# Shaping a minibinder to the strand edge of a methyltransferase

The binder covered an exposed β-strand of protein-L-isoaspartate O-methyltransferase from Chromobacterium violaceum, together with the turn leading into it and a neighboring helix.

Target sequence: MAAPLTPNAQAYGMLSERTRRRMSDRLRQHGISDERVLSAMHEVPRHLFVDQALATRAYDDVSLPIGHGQTISQPLTVARMTELLIQGRQPGKILEVGTGCGYQTAVLLKTGAEVYSIERLGAILDQARRNLRAAKLVHARLVHGDGNAGLPEAAPFDGIIITAAARAVPAPLVDQLAEGGRMVLPLGDAEQHLWLLEKTAQGLQKTRLDPVKFVPLLGGRG

Starting binder, 66 residues: VKLSLERAGGRLYLVVEFDARTSNLARRKRRARRVAREFARQGTRADQLRWVRRNPARHEAWLRSP

Computed backbone of the complex, before any changes:
Amino acid sequence: MAAPLTPNAQAYGMLSERTRRRMSDRLRQHGISDERVLSAMHEVPRHLFVDQALATRAYDDVSLPIGHGQTISQPLTVARMTELLIQGRQPGKILEVGTGCGYQTAVLLKTGAEVYSIERLGAILDQARRNLRAAKLVHARLVHGDGNAGLPEAAPFDGIIITAAARAVPAPLVDQLAEGGRMVLPLGDAEQHLWLLEKTAQGLQKTRLDPVKFVPLLGGRG
Amino acid sequence: VKLSLERAGGRLYLVVEFDARTSNLARRKRRARRVAREFARQGTRADQLRWVRRNPARHEAWLRSP
């Protein structure tokens, strides 16, 4: 059986322009208003971050499997989390916990952020590196590691985004968040909500947002 | 709106929890920042704990004000 060919990102971009525009229009219709986020979502070739067999579904507002019990989030979820993180400010230095397939990483790069991204599963991180290379978005610092520990050597971060559901906010990540910084993460177990954290001088504001469903945030390295 | 204390990285944080549907959310967040600054000015961790314990109704009233 021959290995599947990686699609040319430029060719898919040209062929799917109408589909990408429909995705962007849906995002705007559902309340995404930051033009930097909308532009990033339009420009990133999402179909390169999923299995070729799923490429025709890539721009639908659905989550899709990427292997190893992981998923690529719905476009609306990615856009909303990115907007919460950067709205009203420069994106700055951002830590992503849970690289996954690299799609959220790519979107963050397209907003102009300086991106560091941690993935616990080596096989998934290897796939993310390939996907990002295919998309020509190679400037993120990718780390194989335990996301609960963050990346203290690069801290503080202006933003932290966590793409797996935690049961509690990881304390090291609060410490690594810059004053004035924001963290966006899903919290919960059976019932999960998206949360926005805003750090101030010795203060922390937590805002409960929409219900969501993410895979669990696991510790360690694999 | 909930008020609590949490420790992270050896520091004590004054934590305020909101729901996105809270009325006047932006104003309440601004007030929470002012309360957090007053908390931070209390000096030692022991002073901060005493400050919170002595004034719970005041802190909640500030957060609830229009």
């Amino acid at each position: 059986m021959a290995a599947p060919l990686t699609p040319n990102a430029q060719a898919y971009g040209m062929l799917s322009e109408r589909t990408r525009r429909r995705m962007s229009d849906r995002l705007r219709q559902h309340g995404i208003s930051d033009e930097r986020v909308l532009s990033a979502m339009h420009e990133v070739p999402r179909h390169l971050f999923v299995d070729q067999a799923l490429a025709t579904r890539a721009y639908d507002d659905v989550s899709l499997p990427i292997g190893h019990g992981q998923t690529i989030s719905q476009p609306l979820t990615v856009a909303r989390m990115t907007e919460l993180l950067i709205q009203g400010r420069q994106p700055g230095k951002i830590l992503e916990v849970g690289t996954g397939c690299g799609y959220q990483t790519a979107v963050l790069l397209k907003t102009g952020a300086e991106v560091y991204s941690i993935e616990r599963l080596g096989a998934i991180l290897d796939q993310a590196r390939r996907n990002l290379r295919a998309a020509k978005l190679v400037h993120a610092r990718l780390v194989h590691g335990d996301g609960n520990a963050g990346l203290p050597e690069a801290a503080p971060f202006d933003g932290i985004i966590i793409t797996a559901a935690a049961r509690a906010v990881p304390a090291p990540l609060v410490d690594q968040l810059a004053e004035g910084g924001r963290m966006v993460l899903p919290l919960g177990d059976a019932e999960q909500h998206l949360w926005l954290l805003e750090k101030t001088a010795q203060g922390l504001q937590k805002t409960r947002l929409d219900p969501v469903k993410f895979v669990p945030l696991l510790g360690g390295r694999g | 709106v909930k008020l609590s204390l949490e420790r992270a990285g050896g520091r004590l944080y004054l934590v305020v929890e909101f729901d996105a549907r809270t009325s006047n959310l932006a104003r309440r967040k601004r007030r929470a920042r002012r309360v957090a600054r007053e908390f931070a000015r209390q000096g030692t961790r022991a002073d901060q704990l005493r400050w919170v314990r002595r004034n719970p109704a005041r802190h909640e009233a500030w957060l609830r004000s229009p």

The binder's second strand and the following loop formed backbone hydrogen bonds with target Q202, L204, K206 and R208. Its first strand reached target V174, while its first helix lay over E198, Q205 and T207. Every residue numbered above 66 belongs to the target.

All structures and outcomes here were computed, not measured. Each round was compared with the best design up to that point, called the working design.

## Round 1: E6Q

E6Q was predicted to strengthen binding slightly and was kept. This first-strand glutamate had formed a salt bridge with target K206, whereas glutamine hydrogen-bonded to the backbone of V169. Binder E17 took over the pairing with K206, which may have offset the lost bridge.

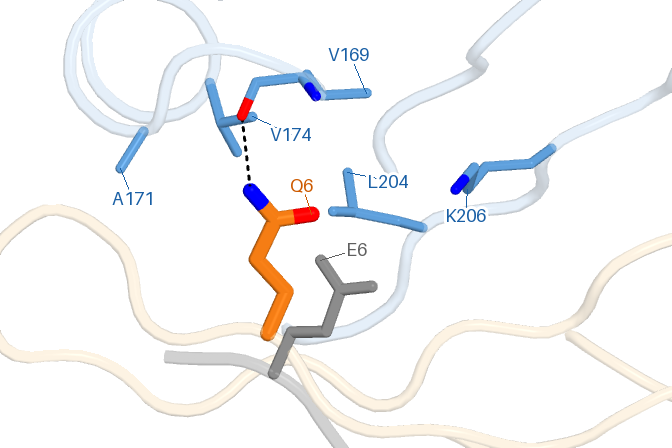
E6Q is shown with target V169, A171, V174, L204 and K206, with the old side chain gray, the new one orange and target residues blue. Dashes in these pictures mark polar contacts in a single prediction; only those that persist from model to model count as bonds in the text.

## Round 2: R7E and L49R

With R7E and L49R, predicted binding was improved, and both changes were carried forward. Position 7 only grazed target A171 before and after, and position 49, in the second helix, made no lasting contact. Elsewhere, binder R11 gained a hydrogen bond to the A201 backbone while Q48 lost one to Q202. Neither change could be credited separately.

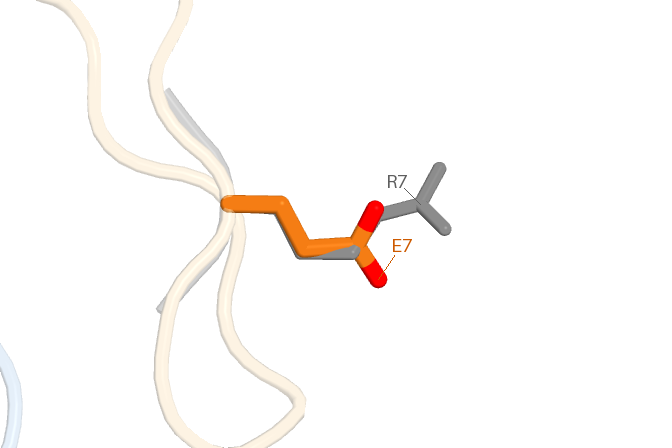
R7E is shown, with no target residue near enough to draw.

## Round 3: K29L and R37I

K29L with R37I was predicted to weaken binding greatly, and the pair was discarded. Both sat in the first helix. R37 had no persistent partner, but K29 had formed a salt bridge with target E198 and hydrogen bonds with Q205 and T207. The variant could not be placed reliably on the target. Leucine lacks lysine's charged tip, a plausible cause, although R37I may have contributed.

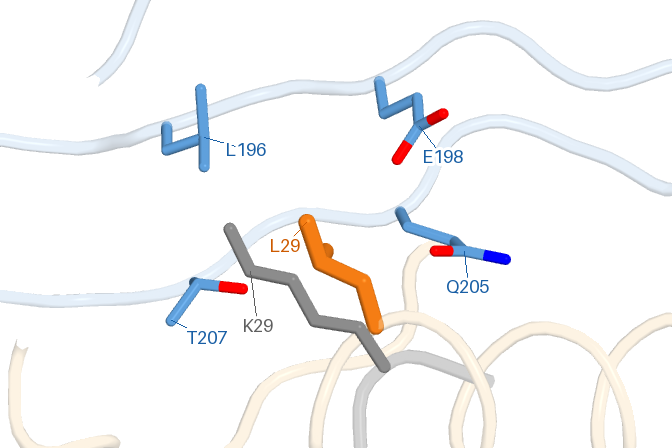
K29L is shown with target L196, E198, Q205 and T207, the old binder overlaid on the new pose.

## Round 4: Q6W

The Q6W variant was predicted to bind more weakly and was dropped. In the working design, Q6 now rested against target L204. Tryptophan also reached V169, A171 and V174, but binder A8 lost V174 and R11 lost its bond to A201. The bulky ring probably won its contacts at its neighbors' expense.

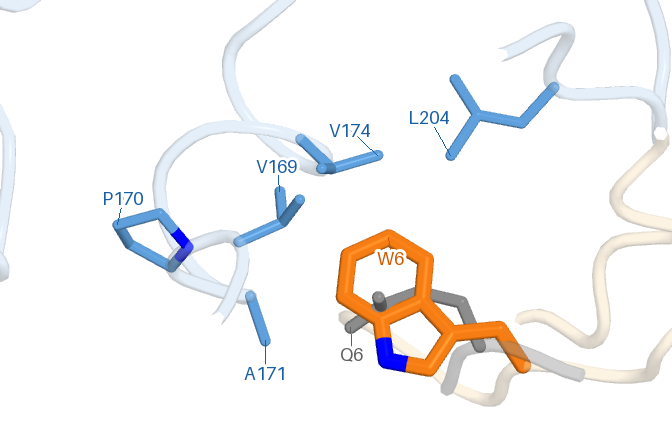
Q6W is shown with target V169, P170, A171, V174 and L204.

## Round 5: A57E and H59S

After A57E and H59S, predicted binding was much weaker, so neither was kept. These second-helix positions had not engaged the target consistently, yet the variant had no dependable binding geometry. The contacts did not explain the loss.

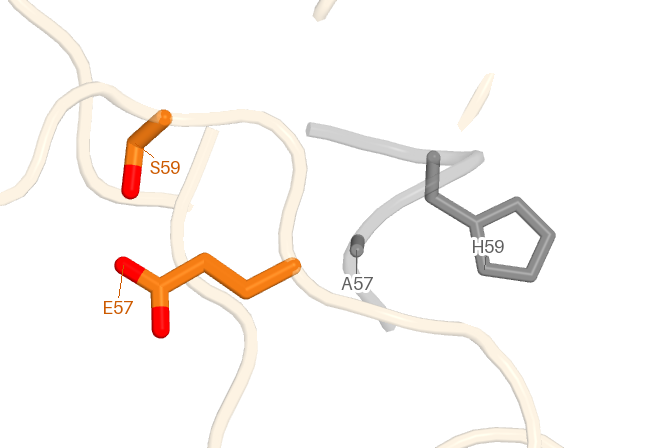
A57E and H59S are shown with the old binder overlaid on the new pose and no target residue in range.

## Round 6: H59S

H59S alone was predicted to weaken binding greatly and was rejected. The binder's placement was again uncertain, so this change was sufficient for a loss like that in round 5. Because H59 had no regular target partner, an effect on the binder's own fold was one possibility.

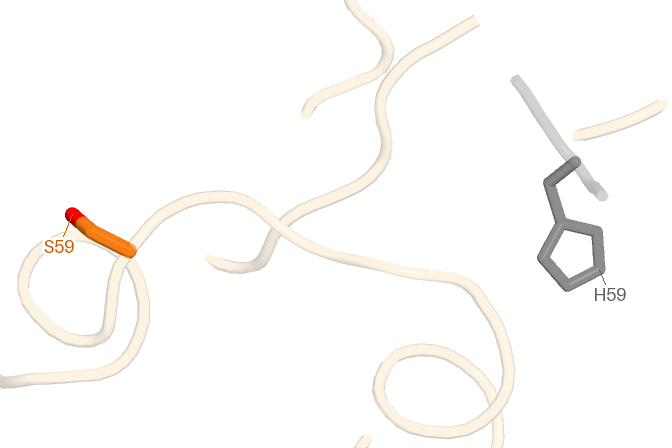
H59S is shown with the old binder overlaid on the new pose and no target residue in range.

## Round 7: R11D and R21Y

R11D and R21Y sharply reduced predicted binding and were set aside. Binder R11 had hydrogen-bonded to the A201 backbone, while R21, in a loop, had sat near the like charge of target R208. No reliable complex emerged. Aspartate cannot donate arginine's hydrogen bonds, which may have outweighed any relief of repulsion, but the changes were not separated.

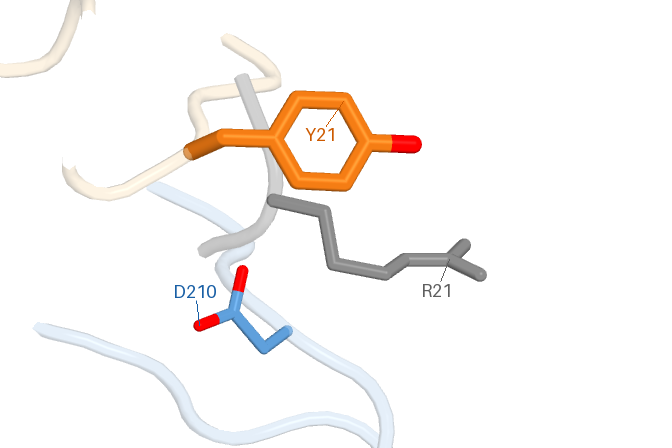
R21Y is shown with target D210, the old binder overlaid on the new pose.

## Round 8: Q6L, R45K and A57E

The combination of Q6L, R45K and A57E was predicted to bind far more weakly and was dropped. Leucine touched target V174 where glutamine had touched L204. Binder A8 lost A171 and V174, and R11 lost A201, although G9 gained a hydrogen bond to D175. Positions 45 and 57 made no sustained contact, and the responsible change remained unclear.

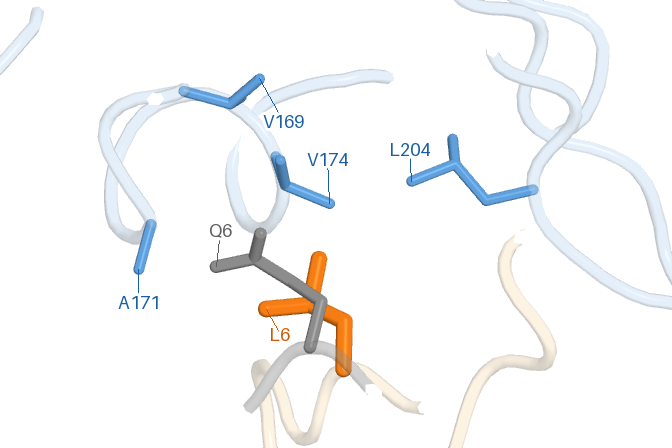
Q6L is shown with target V169, A171, V174 and L204.

## Round 9: A8F, F18W and R37N

A8F, F18W and R37N left predicted binding essentially unchanged, and the working design stood. F8 retained target A171 and V174 and added L204, which binder Q6 and Y13 gave up. W18 preserved the backbone pairing with K206 and R208, still lay against T207, and hydrogen-bonded to Q205. Position 37 stayed unengaged. The larger rings seemed to redistribute contacts without net benefit.

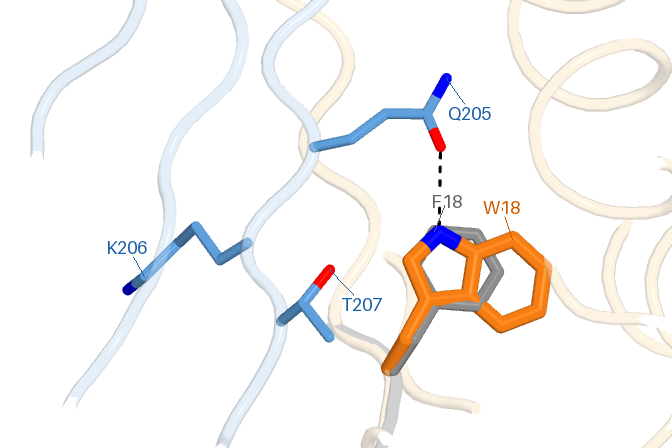
F18W is shown with target Q205, K206 and T207.

## Round 10: N24R, D47A and P56R

With N24R, D47A and P56R, the binder was predicted to bind more tightly and became the working design. Neither loop position 24 nor second-helix positions 47 and 56 held a target contact before or after. The binder became more positive, but the interface offered no direct explanation.

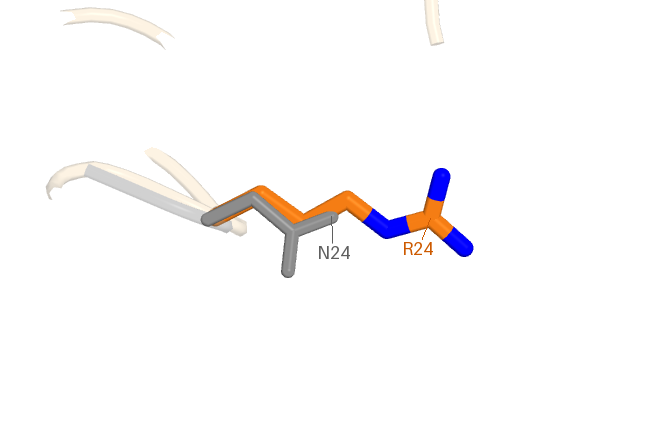
N24R is shown, with no target residue near enough to draw.

## Round 11: K2S and Q6L

After K2S and Q6L, predicted binding was about the same, and neither was adopted. Position 2 had no stable partner, while position 6 exchanged target L204 for V169 and V174, nonpolar neighbors suited to leucine. This tolerance cast suspicion on R45K or A57E in round 8, although the surrounding sequence differed.

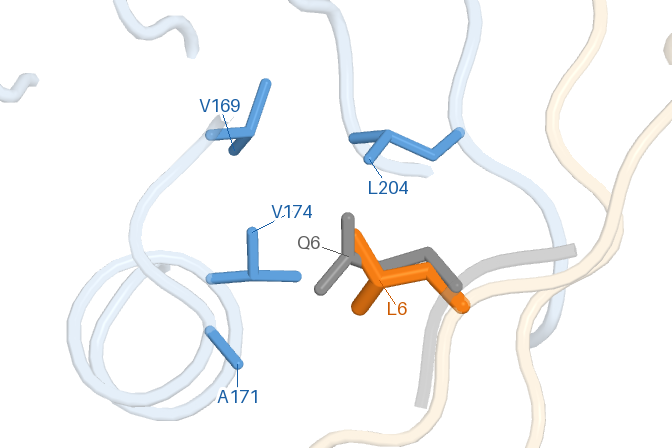
Q6L is shown with target V169, A171, V174 and L204.

## Round 12: V15D and D19Y

V15D and D19Y, both in the second strand, were predicted to weaken binding greatly and were discarded. D15 kept valine's contacts with target L204 and K206, adding a hydrogen bond to the L204 backbone and a salt bridge with K206. Y19 leaned on R208 in place of aspartate's salt bridge. The binder shifted, and Q6 and A8 lost their nonpolar contacts. Placing a charge against leucine, or losing the R208 bridge, may have cost more than the new bonds returned.

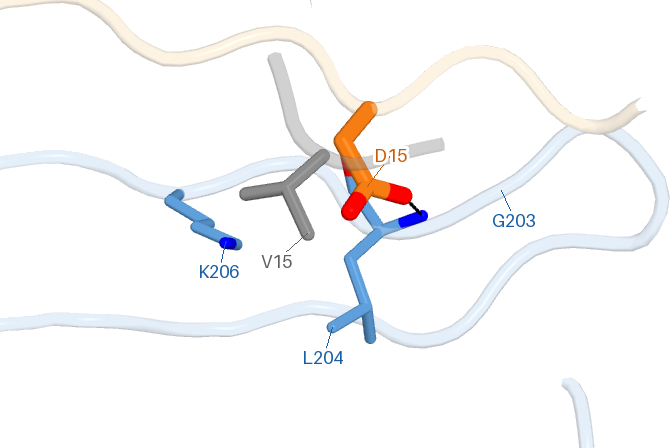
V15D is shown with target G203, L204 and K206.

## Round 13: P66D

P66D made no appreciable difference to predicted binding and was not kept. The terminal residue had no lasting target contact in either form. Among other rearrangements, binder D19 lost its salt bridge with R208 and Y13 its hydrogen bond to K199, suggesting that neither bond was indispensable.

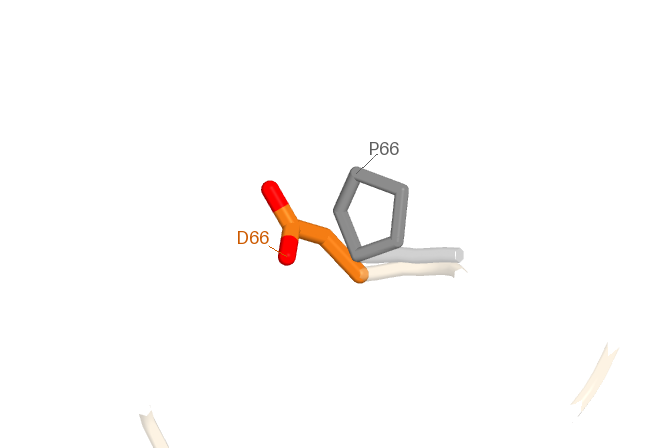
P66D is shown, with no target residue near enough to draw.

## Round 14: Q6E, A26P and K29R

With Q6E, A26P and K29R, predicted binding was greatly reduced, and all were dropped. E6 restored the bridge to target K206, reversing round 1. R29 kept the E198 salt bridge and a hydrogen bond to Q205 but lost T207. Position 26 made no consistent contact, although proline, lacking an amide hydrogen, could have disturbed the first helix. Any of these effects may have contributed.

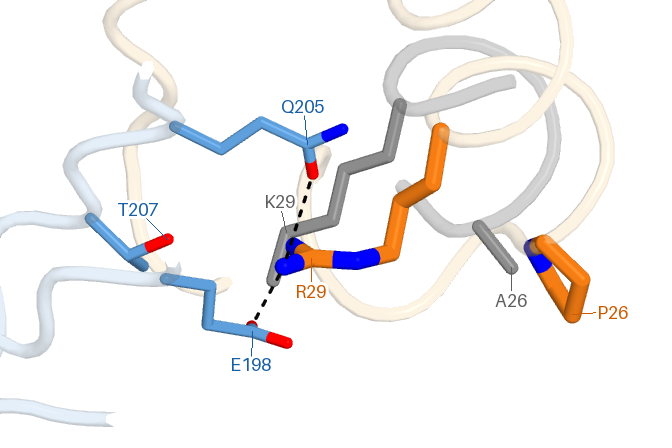
K29R and A26P are shown with target E198, Q205 and T207.

## Round 15: Y13V

The Y13V variant was predicted to bind much more weakly and was rejected. This second-strand tyrosine had spanned target V174, K199, G203 and L204 and hydrogen-bonded to K199. Valine reached only G203, and binder Q6 and A8 lost their contacts too. The ring probably filled the space between the target's helix and strand, helping to seat the binder's first strand.

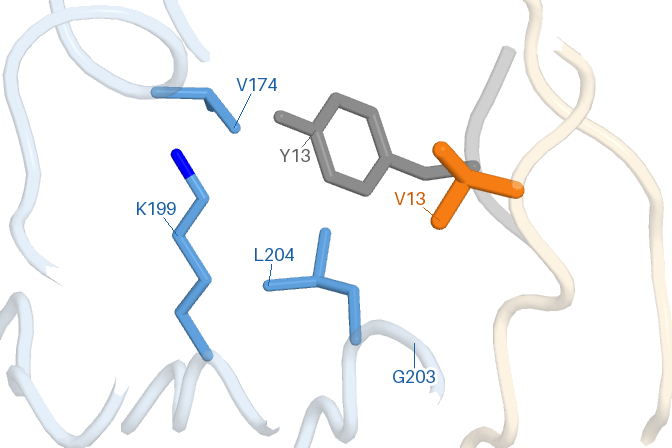
Y13V is shown with target V174, K199, G203 and L204.

## Round 16: A20E and K29Q

A20E with K29Q made predicted binding far weaker, and the working design stood. A20 had paired with the R208 backbone and touched L209, while K29 had linked E198, Q205 and T207. The variant's position on the target was unresolved. Glutamine cannot form lysine's salt bridge, and glutamate may have suited L209 poorly.

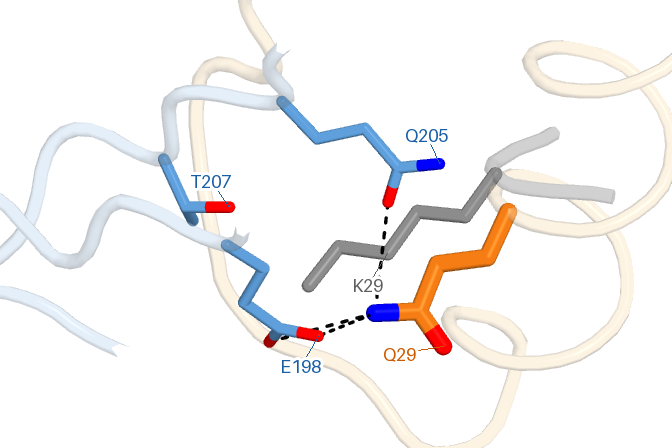
K29Q is shown with target E198, Q205 and T207, the old binder overlaid on the new pose.

## Round 17: A8R and A36L

A8R and A36L were predicted to weaken binding greatly and were not kept. R8 retained target A171 and V174 and gained a salt bridge with D175, but approached the positive K199. Binder Y13 lost V174 and its hydrogen bond to K199. In the first helix, L36 touched G203 instead of Q202. Since phenylalanine had been tolerated at position 8, charge seemed a likelier problem there than size, though A36L could also have been responsible.

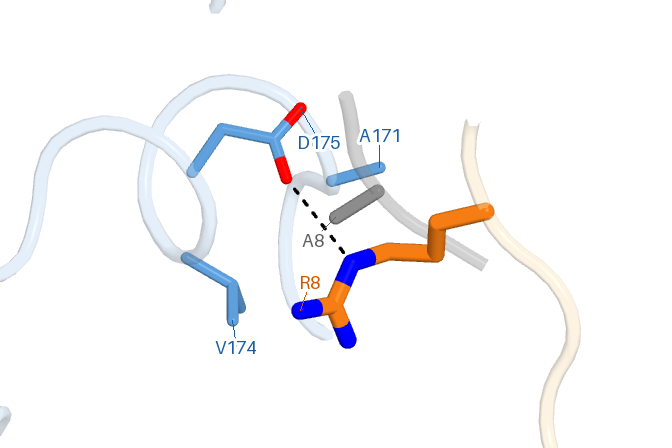
A8R is shown with target A171, V174 and D175.

## The final design

The best design came from round 10 and carried E6Q, R7E, N24R, D47A, L49R and P56R. It was predicted to bind far more tightly than the start, with a confidently modelled interface.

Final sequence: VKLSLQEAGGRLYLVVEFDARTSRLARRKRRARRVAREFARQGTRAAQRRWVRRNRARHEAWLRSP

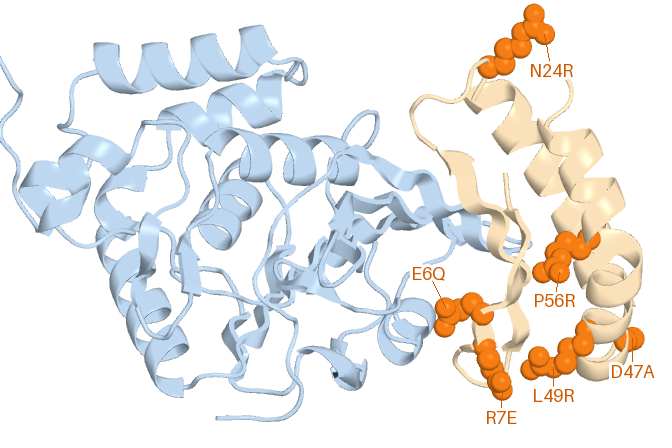
The final complex is shown with the target pale blue, the binder pale orange and side chains differing from the start as orange spheres.

## What this target wants from a binder

The predictions favored backbone pairing of binder positions 14, 16, 18 and 20 with target L204, K206 and R208. The clearest side-chain preference was for tyrosine over the smaller valine at 13, reaching V174, K199 and L204. Glutamine suited position 6, where leucine also appeared acceptable.

Combined changes gave less certain support to lysine at 29 facing E198, Q205 and T207, and to nonpolar residues at 8, 15 and 20. Both phenylalanine and tryptophan fitted at 18, against T207.

The predictions disfavored tryptophan at 6, serine at 59, and combinations that replaced K29 or R11, put proline in the first helix, or introduced charge at 8, 15 or 20. They generally favored preserving the nonpolar contacts around V174 and L204 over adding salt bridges nearby, and they remained sensitive to positions outside the interface.